The target is the bacterial epoxyqueuosine reductase QueH: MSILLHVCCGPCLVYPGKVLEGEGTDFTCYFFNPNIHPYREFKQRLNSFKELADARNYSYIIDRDYGLKMFLRKVVFNEDQRCKICYQMRLGNTIKLAAEQGYRGFSTTLLYSAHQNHDLIKKQAALASESRSVPFVYHDFRVGWQQGIDESKASNLYRQSYCGCLFSEQERYDNRLKKQLKRKRKSDVQASGAGHDQSK

The starting design was a 79-residue minibinder: GESIEELVLRFIRENRARLESMPIAQSLRALRRAFRRALRANGTDTPEDRRVFRRIKRRFAQELFEDYRRRRRRRRRRQ

In silico complex, binder last:
């Protein structure tokens, strides 16, 4: 029985794909990322994913929806919660497809990222799983973070420099905002003692 | 004799309406079963045969998804 694997990019698939292969898990990759902007970046990540999946002979489905209006309309006036909304959009559409098209379970390469909110991804996936009665297949793919980086570099695979959305692009390159975010994280950690910041 | 590629493509052509009426995961399992039957009929199972099948499977899965997506869009417009 096949699971549906949401794929955020080519480099994000490198390690998780090998883990699932090694387990003998049958999976179909599902590229659906309405958060990736601008359009040239979306095309680069789509092409990088195809390059890897073709080279490894993975089964895949591409949802070519660039998603500009859909993403922006959900995030405007909710920017503090944008990453939660983004996970809900991507995982929600993944489980909808899985439920409607006969997949036994689902997972996501978002679980590979050392920089994403891993606990929030798990929580949103678990809620989606309950809502549609499709099992969430969890792996902590972060254990292979460096291995995935090394292999993607060795393969000359396009490697993204920011999460995908315009807000994350600003956070990556805008030095004034980066300084503000560092001060906010320090303040939140001091106030909470052990702190998590789920609002990104 | 027909090649593995020809046998699998013929299976798709002859069963397209049925395969399109099924959930994608079920259609892909049916395609895998047809591939296994073709391998038995030809008495071969090579890495090249497996690569050809995976290419056919990827293309067919995308076709089934695009049909699903078009039907989903029509439902949204009517609602």
């Amino acid at each position: 029985m096949s699971i549906l694997l949401h794929v955020c990019c080519g480099p994000c698939l490198v390690y998780p794909g090998k883990v699932l292969e090694g387990e003998g898990t049958d999976f179909t990759c599902y590229f659906f990322n309405p958060n990736i902007h601008p359009y040239r970046e979306f095309k680069q990540r789509l092409n990088s994913f195809k390059e890897l999946a073709d080279a490894r002979n993975y089964s895949y489905i591409i949802d070519r929806d660039y998603g500009l209006k859909m993403f922006l309309r959900k995030v405007v006036f909710n920017e503090d919660q944008r990453c939660k909304i983004c996970y809900q959009m991507r995982l929600g559409n993944t489980i909808k497809l899985a439920a409607e098209q006969g997949y036994r379970g689902f997972s996501t390469t978002l679980l590979y990222s050392a920089h994403q909110n891993h606990d929030l991804i798990k929580k949103q996936a678990a809620l989606a799983s309950e809502s549609r009665s499709v099992p969430f297949v969890y792996h902590d793919f972060r254990v292979g973070w460096q291995q995935g980086i090394d292999e993607s570099k060795a393969s000359n695979l396009y490697r993204q420099s920011y999460c995908g959305c315009l807000f994350s692009e600003q956070e990556r390159y805008d030095n004034r905002l980066k300084k503000q975010l560092k001060r906010k994280r320090k303040s939140d950690v001091q106030a909470s003692g052990a702190g998590h910041d789920q609002s990104k | 004799g027909e090649s593995i590629e020809e046998l699998v493509l013929r299976f798709i052509r002859e069963n397209r309406a049925r395969l399109e009426s099924m959930p994608i995961a079920q259609s892909l399992r049916a395609l895998r079963r047809a591939f296994r039957r073709a391998l038995r009929a030809n008495g071969t199972d090579t890495p090249e045969d497996r690569r050809v099948f995976r290419r056919i499977k990827r293309r067919f899965a995308q076709e089934l998804f695009e049909d699903y997506r078009r039907r989903r869009r029509r439902r949204r417009r009517r609602q």

All structures and binding effects here are computed predictions, and experiments might show something different.

## Mutant 1

With Arg69Trp, binding was predicted to be poorer. Arg69, on the binder's third helix, had formed a salt bridge with target Asp63, which the indole only grazed. Losing that charge pairing was the likely cost, and binder Phe65 also slipped off target Ile62.

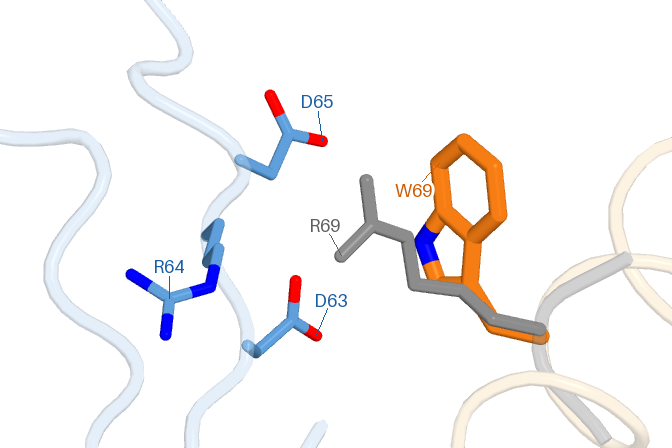
Arg69Trp near target Asp63, Arg64 and Asp65, with the old side chain gray, the new one orange and target residues blue. These views use one predicted model apiece and draw its polar contacts as dashes; some don't hold up in repeat predictions, and the text doesn't count them.

## Mutant 2

For Arg58Lys + Gln62Met, predicted affinity was essentially unaltered. Lysine kept the third helix's salt bridge to target Asp54 and added a hydrogen bond to target Asn57. Methionine gave up glutamine's hydrogen bond to the backbone of target Ile62 and lay against target Tyr60 instead. Gains and losses may have cancelled.

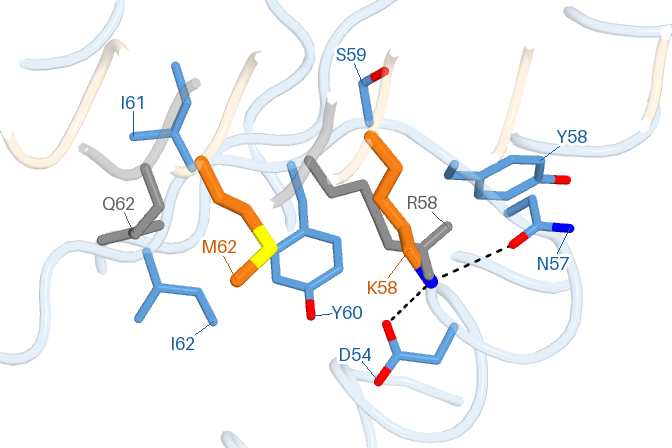
Arg58Lys + Gln62Met with target Asp54, Asn57, Tyr60 and Ile62.

## Mutant 3

Tyr68Glu yielded a far looser binder in the prediction. The tyrosine, also on the third helix, had rested against target Leu97, Glu100 and Gln101 and hydrogen-bonded to Glu100. Glutamate merely brushed Gln101, and an acid probably suited neither the greasy leucine nor the neighboring carboxylate.

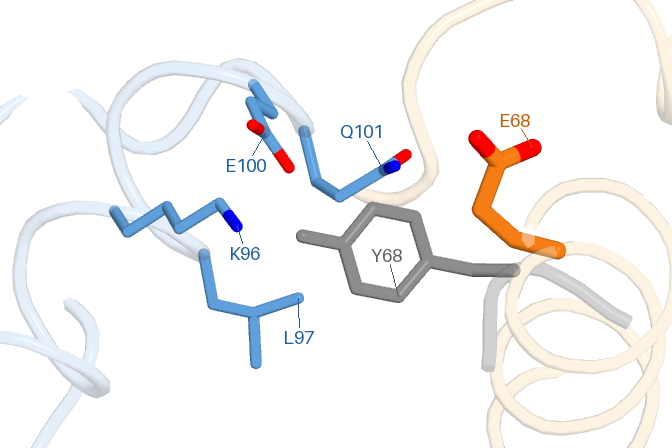
Tyr68Glu with target Leu97, Glu100 and Gln101.

## Mutant 4

The model suggested that Arg29Ala left affinity higher than before, and it became the running best. Arg29, on the second helix, had leaned on target Met1, which alanine hardly reached. Elsewhere, binder Arg54 gained a hydrogen bond to target Asn57, and binder Arg58 packed against target Asp54. Perhaps removing a long, unpaired cation let the binder seat better.

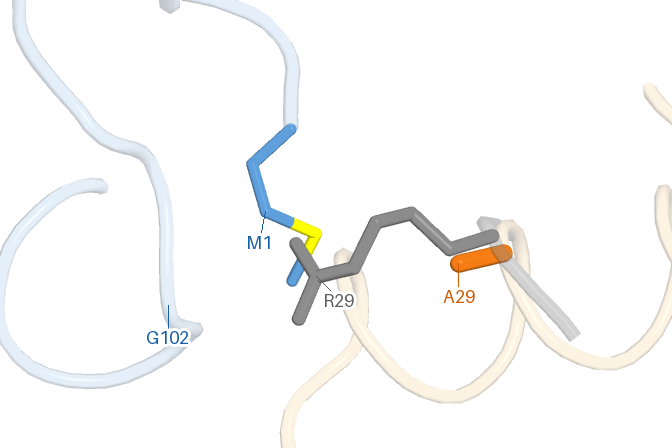
Arg29Ala with target Met1 and Gly102.

## Mutant 5

Under Glu66Lys + Arg75Asn, computed binding was worse. Glu66 had only skimmed target Ile62, while Arg75, farther along the third helix, had formed a salt bridge with target Glu100. Neither replacement held a steady contact, and binder Arg58 lost its packing on target Asp54. Either swap could have been responsible.

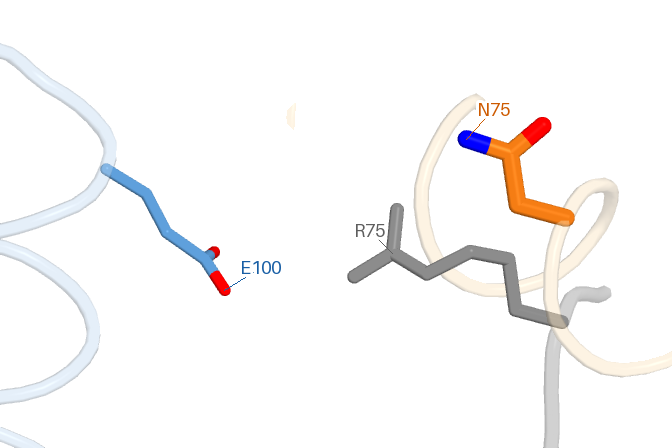
Arg75Asn with target Glu100.

## Mutant 6

The Ala25Asp + Phe65Leu mutant was expected to bind far more weakly than the running best. The model could not place it with confidence, so its contacts were uncertain. Ala25 had made a backbone hydrogen bond with target Gln101 and nestled against target Gly102 and Tyr103, while Phe65 had covered target Tyr30, Ile61, Asp63 and Leu97. A charge in the snug site or a lost ring on the largely hydrophobic patch could each have hurt.

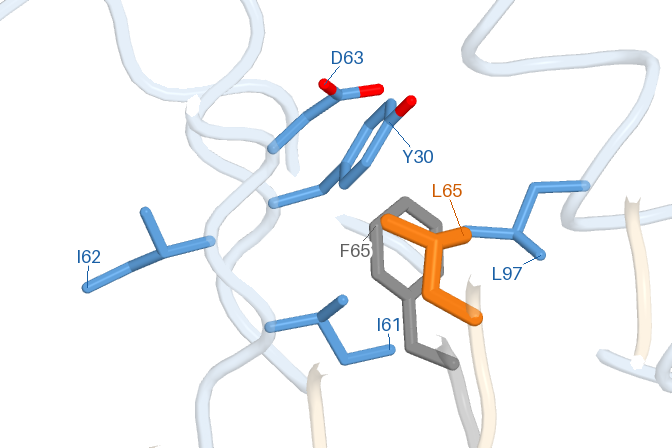
Phe65Leu with target Tyr30, Ile61, Asp63 and Leu97.

## Mutant 7

With Gln26Met + Tyr68Asn, binding was predicted to be much poorer. Position 26, on the second helix, left target Met1, and both new side chains only grazed target Gln101. Asparagine lost the tyrosine's hold on target Leu97 and Glu100. Given the earlier glutamate result, the missing ring was the likelier culprit.

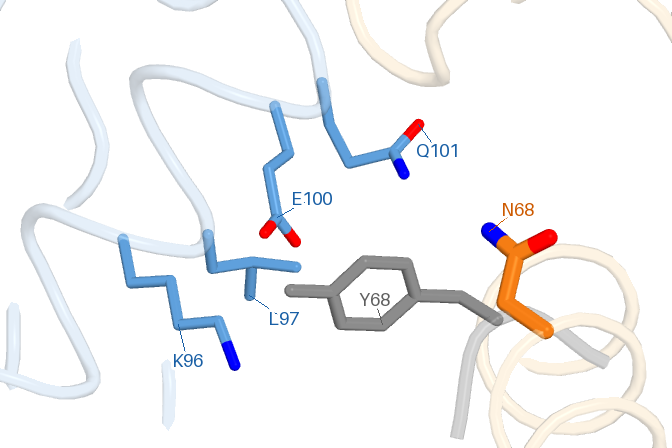
Tyr68Asn with target Leu97, Glu100 and Gln101.

## Mutant 8

For Pro23Gln + Gln62Arg, predicted affinity was badly compromised. In the loop before the second helix, the new glutamine kept proline's contact with target Gln101 and added a hydrogen bond to the backbone of target Glu100. Arg62 abandoned target Ile62 to hydrogen-bond with target Tyr60. The new bonds did not compensate, perhaps because the loop lost proline's rigidity, or because binder Arg54 and Arg75 lost their polar links to the target.

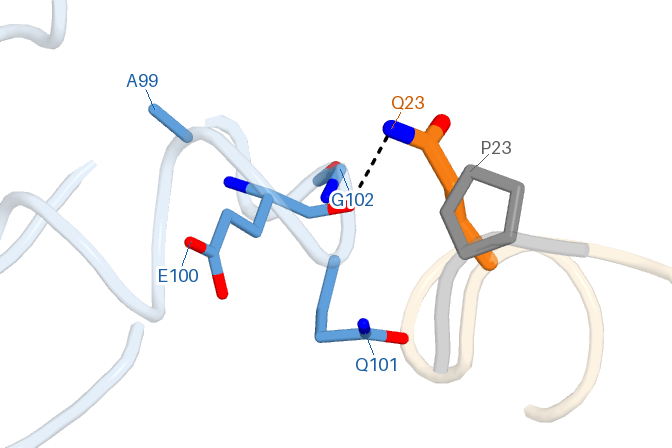
Pro23Gln with target Glu100, Gln101 and Gly102.

## Mutant 9

Arg75His yielded a binder predicted to be about equivalent to the running best. The salt bridge to target Glu100 disappeared and histidine found no steady partner, so that pairing apparently contributed little, as is common for exposed salt bridges.

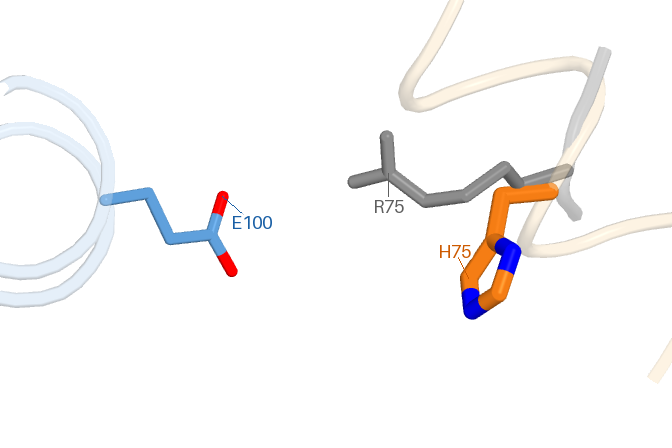
Arg75His with target Glu100.

## Mutant 10

The model suggested that Gln26Trp + Gln62Leu left affinity much lower than before. Position 26 moved from target Met1 to target Gly102. Leucine, unable to donate a side-chain hydrogen bond to the backbone of target Ile62, settled on target Tyr60. Methionine had done likewise without a net penalty, so the bulky tryptophan may have shared the blame.

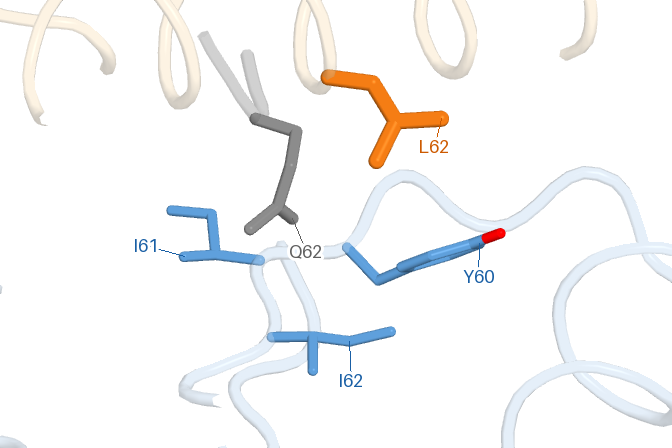
Gln62Leu with target Tyr60, Ile61 and Ile62.

## Mutant 11

Under Phe65Trp + Tyr68Trp, computed binding was largely unaffected. Trp65 kept target Ile61 and Leu97, lost Tyr30 and Asp63, and hydrogen-bonded to the backbone of target Ile62. Trp68 still covered target Leu97 and Gln101, though not Glu100. Aromatic coverage seemed to matter more than the exact hydrogen bonds.

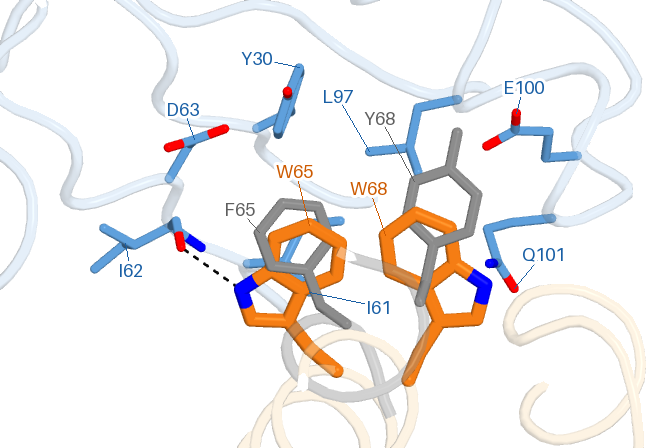
Phe65Trp + Tyr68Trp with target Ile61, Ile62, Leu97 and Gln101.

## Mutant 12

One would expect the Ala25Pro + Glu66Asp mutant to bind more weakly than the running best. Proline packed against target Met1, Gln101 and Tyr103, but it has no amide hydrogen, and the backbone-to-backbone bonds from binder residues 24 and 25 to Gln101 both vanished. That probably mattered more than Asp66 losing a faint touch on target Ile62.

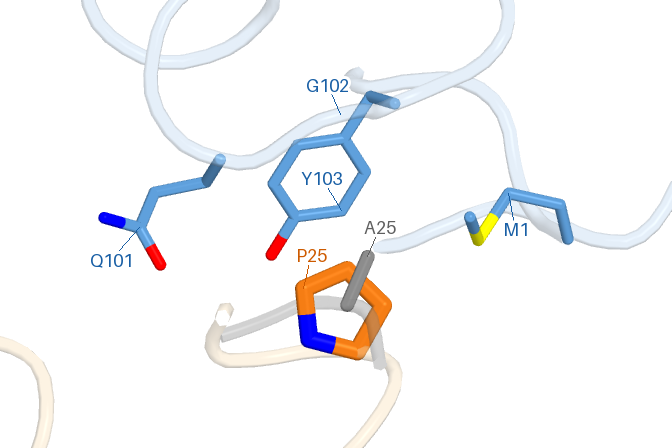
Ala25Pro with target Met1, Gln101, Gly102 and Tyr103.

## Mutant 13

With Arg75Lys, binding was predicted to be comparable. Despite keeping the charge, lysine made no steady bridge to target Glu100, again suggesting that the pairing was dispensable.

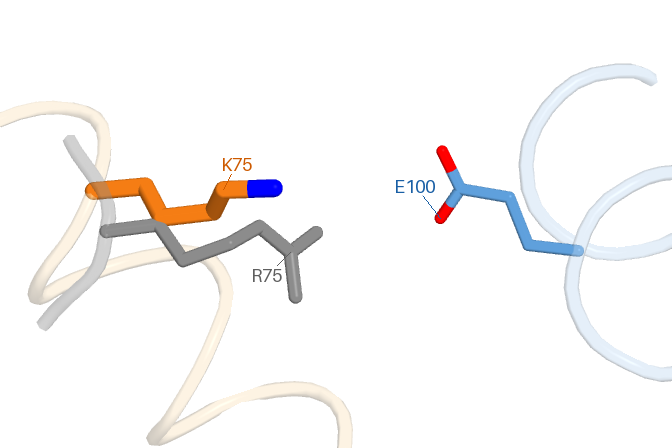
Arg75Lys with target Glu100.

## Mutant 14

For Ile24Leu, predicted affinity was compromised. Near the start of the second helix, leucine retained isoleucine's packing and backbone hydrogen bonds with target Gln101, and even reached target Ile61. The contacts did not explain the drop.

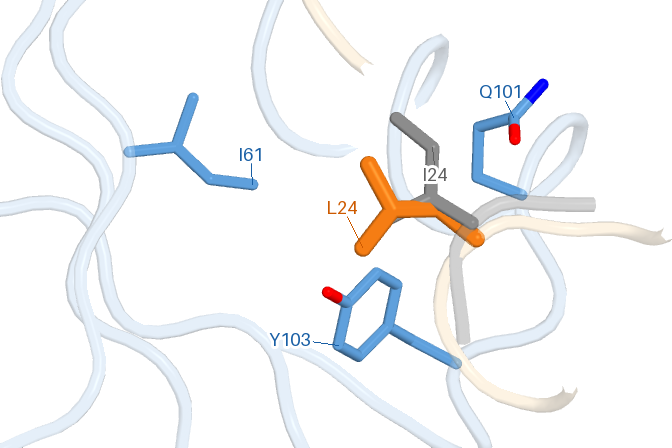
Ile24Leu with target Ile61, Gln101 and Tyr103.

## Mutant 15

Phe53Tyr + Phe65Tyr yielded a tighter binder in the prediction and became the running best, with Ala29 retained. Tyr65 kept the ring's packing, and its hydroxyl added hydrogen bonds to target Tyr30 and Asp63 at the polar rim of the patch. Binder Arg69 also gained packing on Asp63 and a salt bridge with target Asp65. Position 53, on the same helix, had no steady target contact before or after, so Tyr65 was the likelier source of the gain, though it was never tested alone.

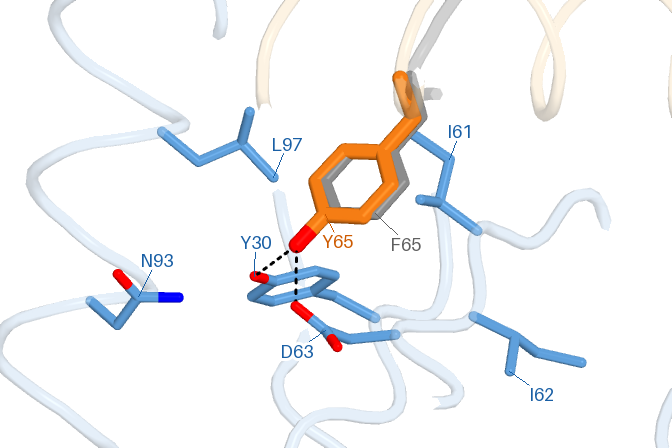
Phe65Tyr with target Tyr30, Ile61, Asp63 and Leu97.

## Mutant 16

The model suggested that Tyr65Ile + Arg69Thr left affinity far lower than before. The pose shifted, and isoleucine touched only target Tyr60 and Ile61, losing the tyrosine's hydrogen bonds and its cover of target Leu97. Threonine gave up the salt bridges to target Asp63 and Asp65. Removing ring and charge together presumably unseated the third helix.

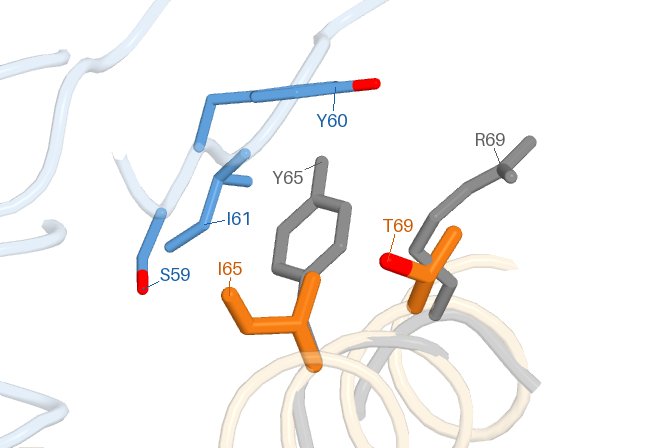
Tyr65Ile + Arg69Thr with target Ser59, Tyr60 and Ile61, the old binder laid onto the new pose.

## Mutant 17

Under Lys57Arg + Arg71Lys, computed binding was about the same. Arginine preserved lysine's hydrogen bond to target Ser59, and position 71 lost only a glancing contact with target Gln101. Both third-helix swaps kept the charge and apparently disturbed little.

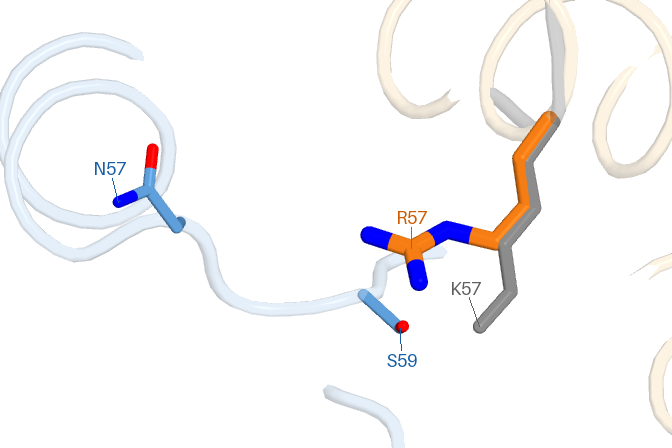
Lys57Arg with target Asn57 and Ser59.

## Mutant 18

The Gln62His + Arg72Lys mutant was expected to bind far more weakly than the running best. Histidine lost the hydrogen bond to the backbone of target Ile62 and scarcely reached target Arg64. On the same helix, Arg72 had hydrogen-bonded to target Asn93 and packed along target Lys96, whereas lysine kept only the unfavorable closeness to that positive charge. Both losses plausibly contributed.

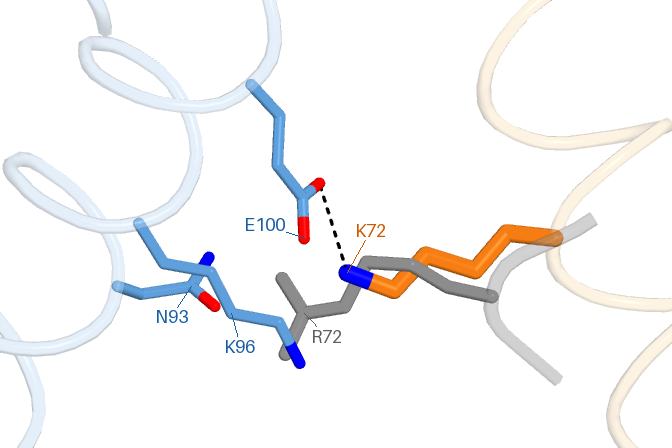
Arg72Lys with target Asn93, Lys96 and Glu100.

## What the predictions favor

The best design overall carried Arg29Ala + Phe53Tyr + Phe65Tyr. It had a confidently modelled interface and was predicted to bind far better than the starting design.

Its sequence was: GESIEELVLRFIRENRARLESMPIAQSLAALRRAFRRALRANGTDTPEDRRVYRRIKRRFAQELYEDYRRRRRRRRRRQ

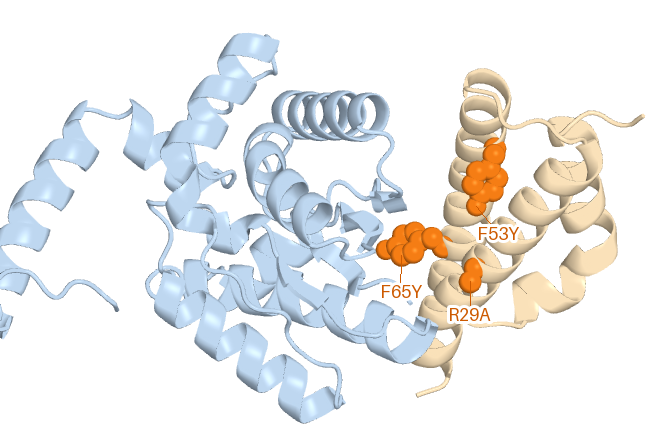
The final complex, with the target pale blue, the binder pale orange and side chains that differ from the start as orange spheres.

The predictions favor aromatic rings at binder positions 65 and 68, over the target surface around Ile61, Leu97 and Gln101. Tyrosine suits both, and at 65 it also reaches target Tyr30 and Asp63. Nearby, they favor Arg69 facing target Asp63 and Asp65, and a positive charge at 58 facing target Asp54. Gln62 and Arg72 look worth keeping for their hydrogen bonds, although neither was changed alone.

At the start of the second helix, the predictions favor keeping Pro23, Ile24 and Ala25, with the backbone free to bond to target Gln101, and they prefer alanine to arginine at 29. Positions 57, 71 and 75 appear tolerant of the similar residues tried. The changes to avoid are nonaromatic residues at 65 or 68, an uncharged residue at 69, leucine at 24, and probably proline or an acid at 25.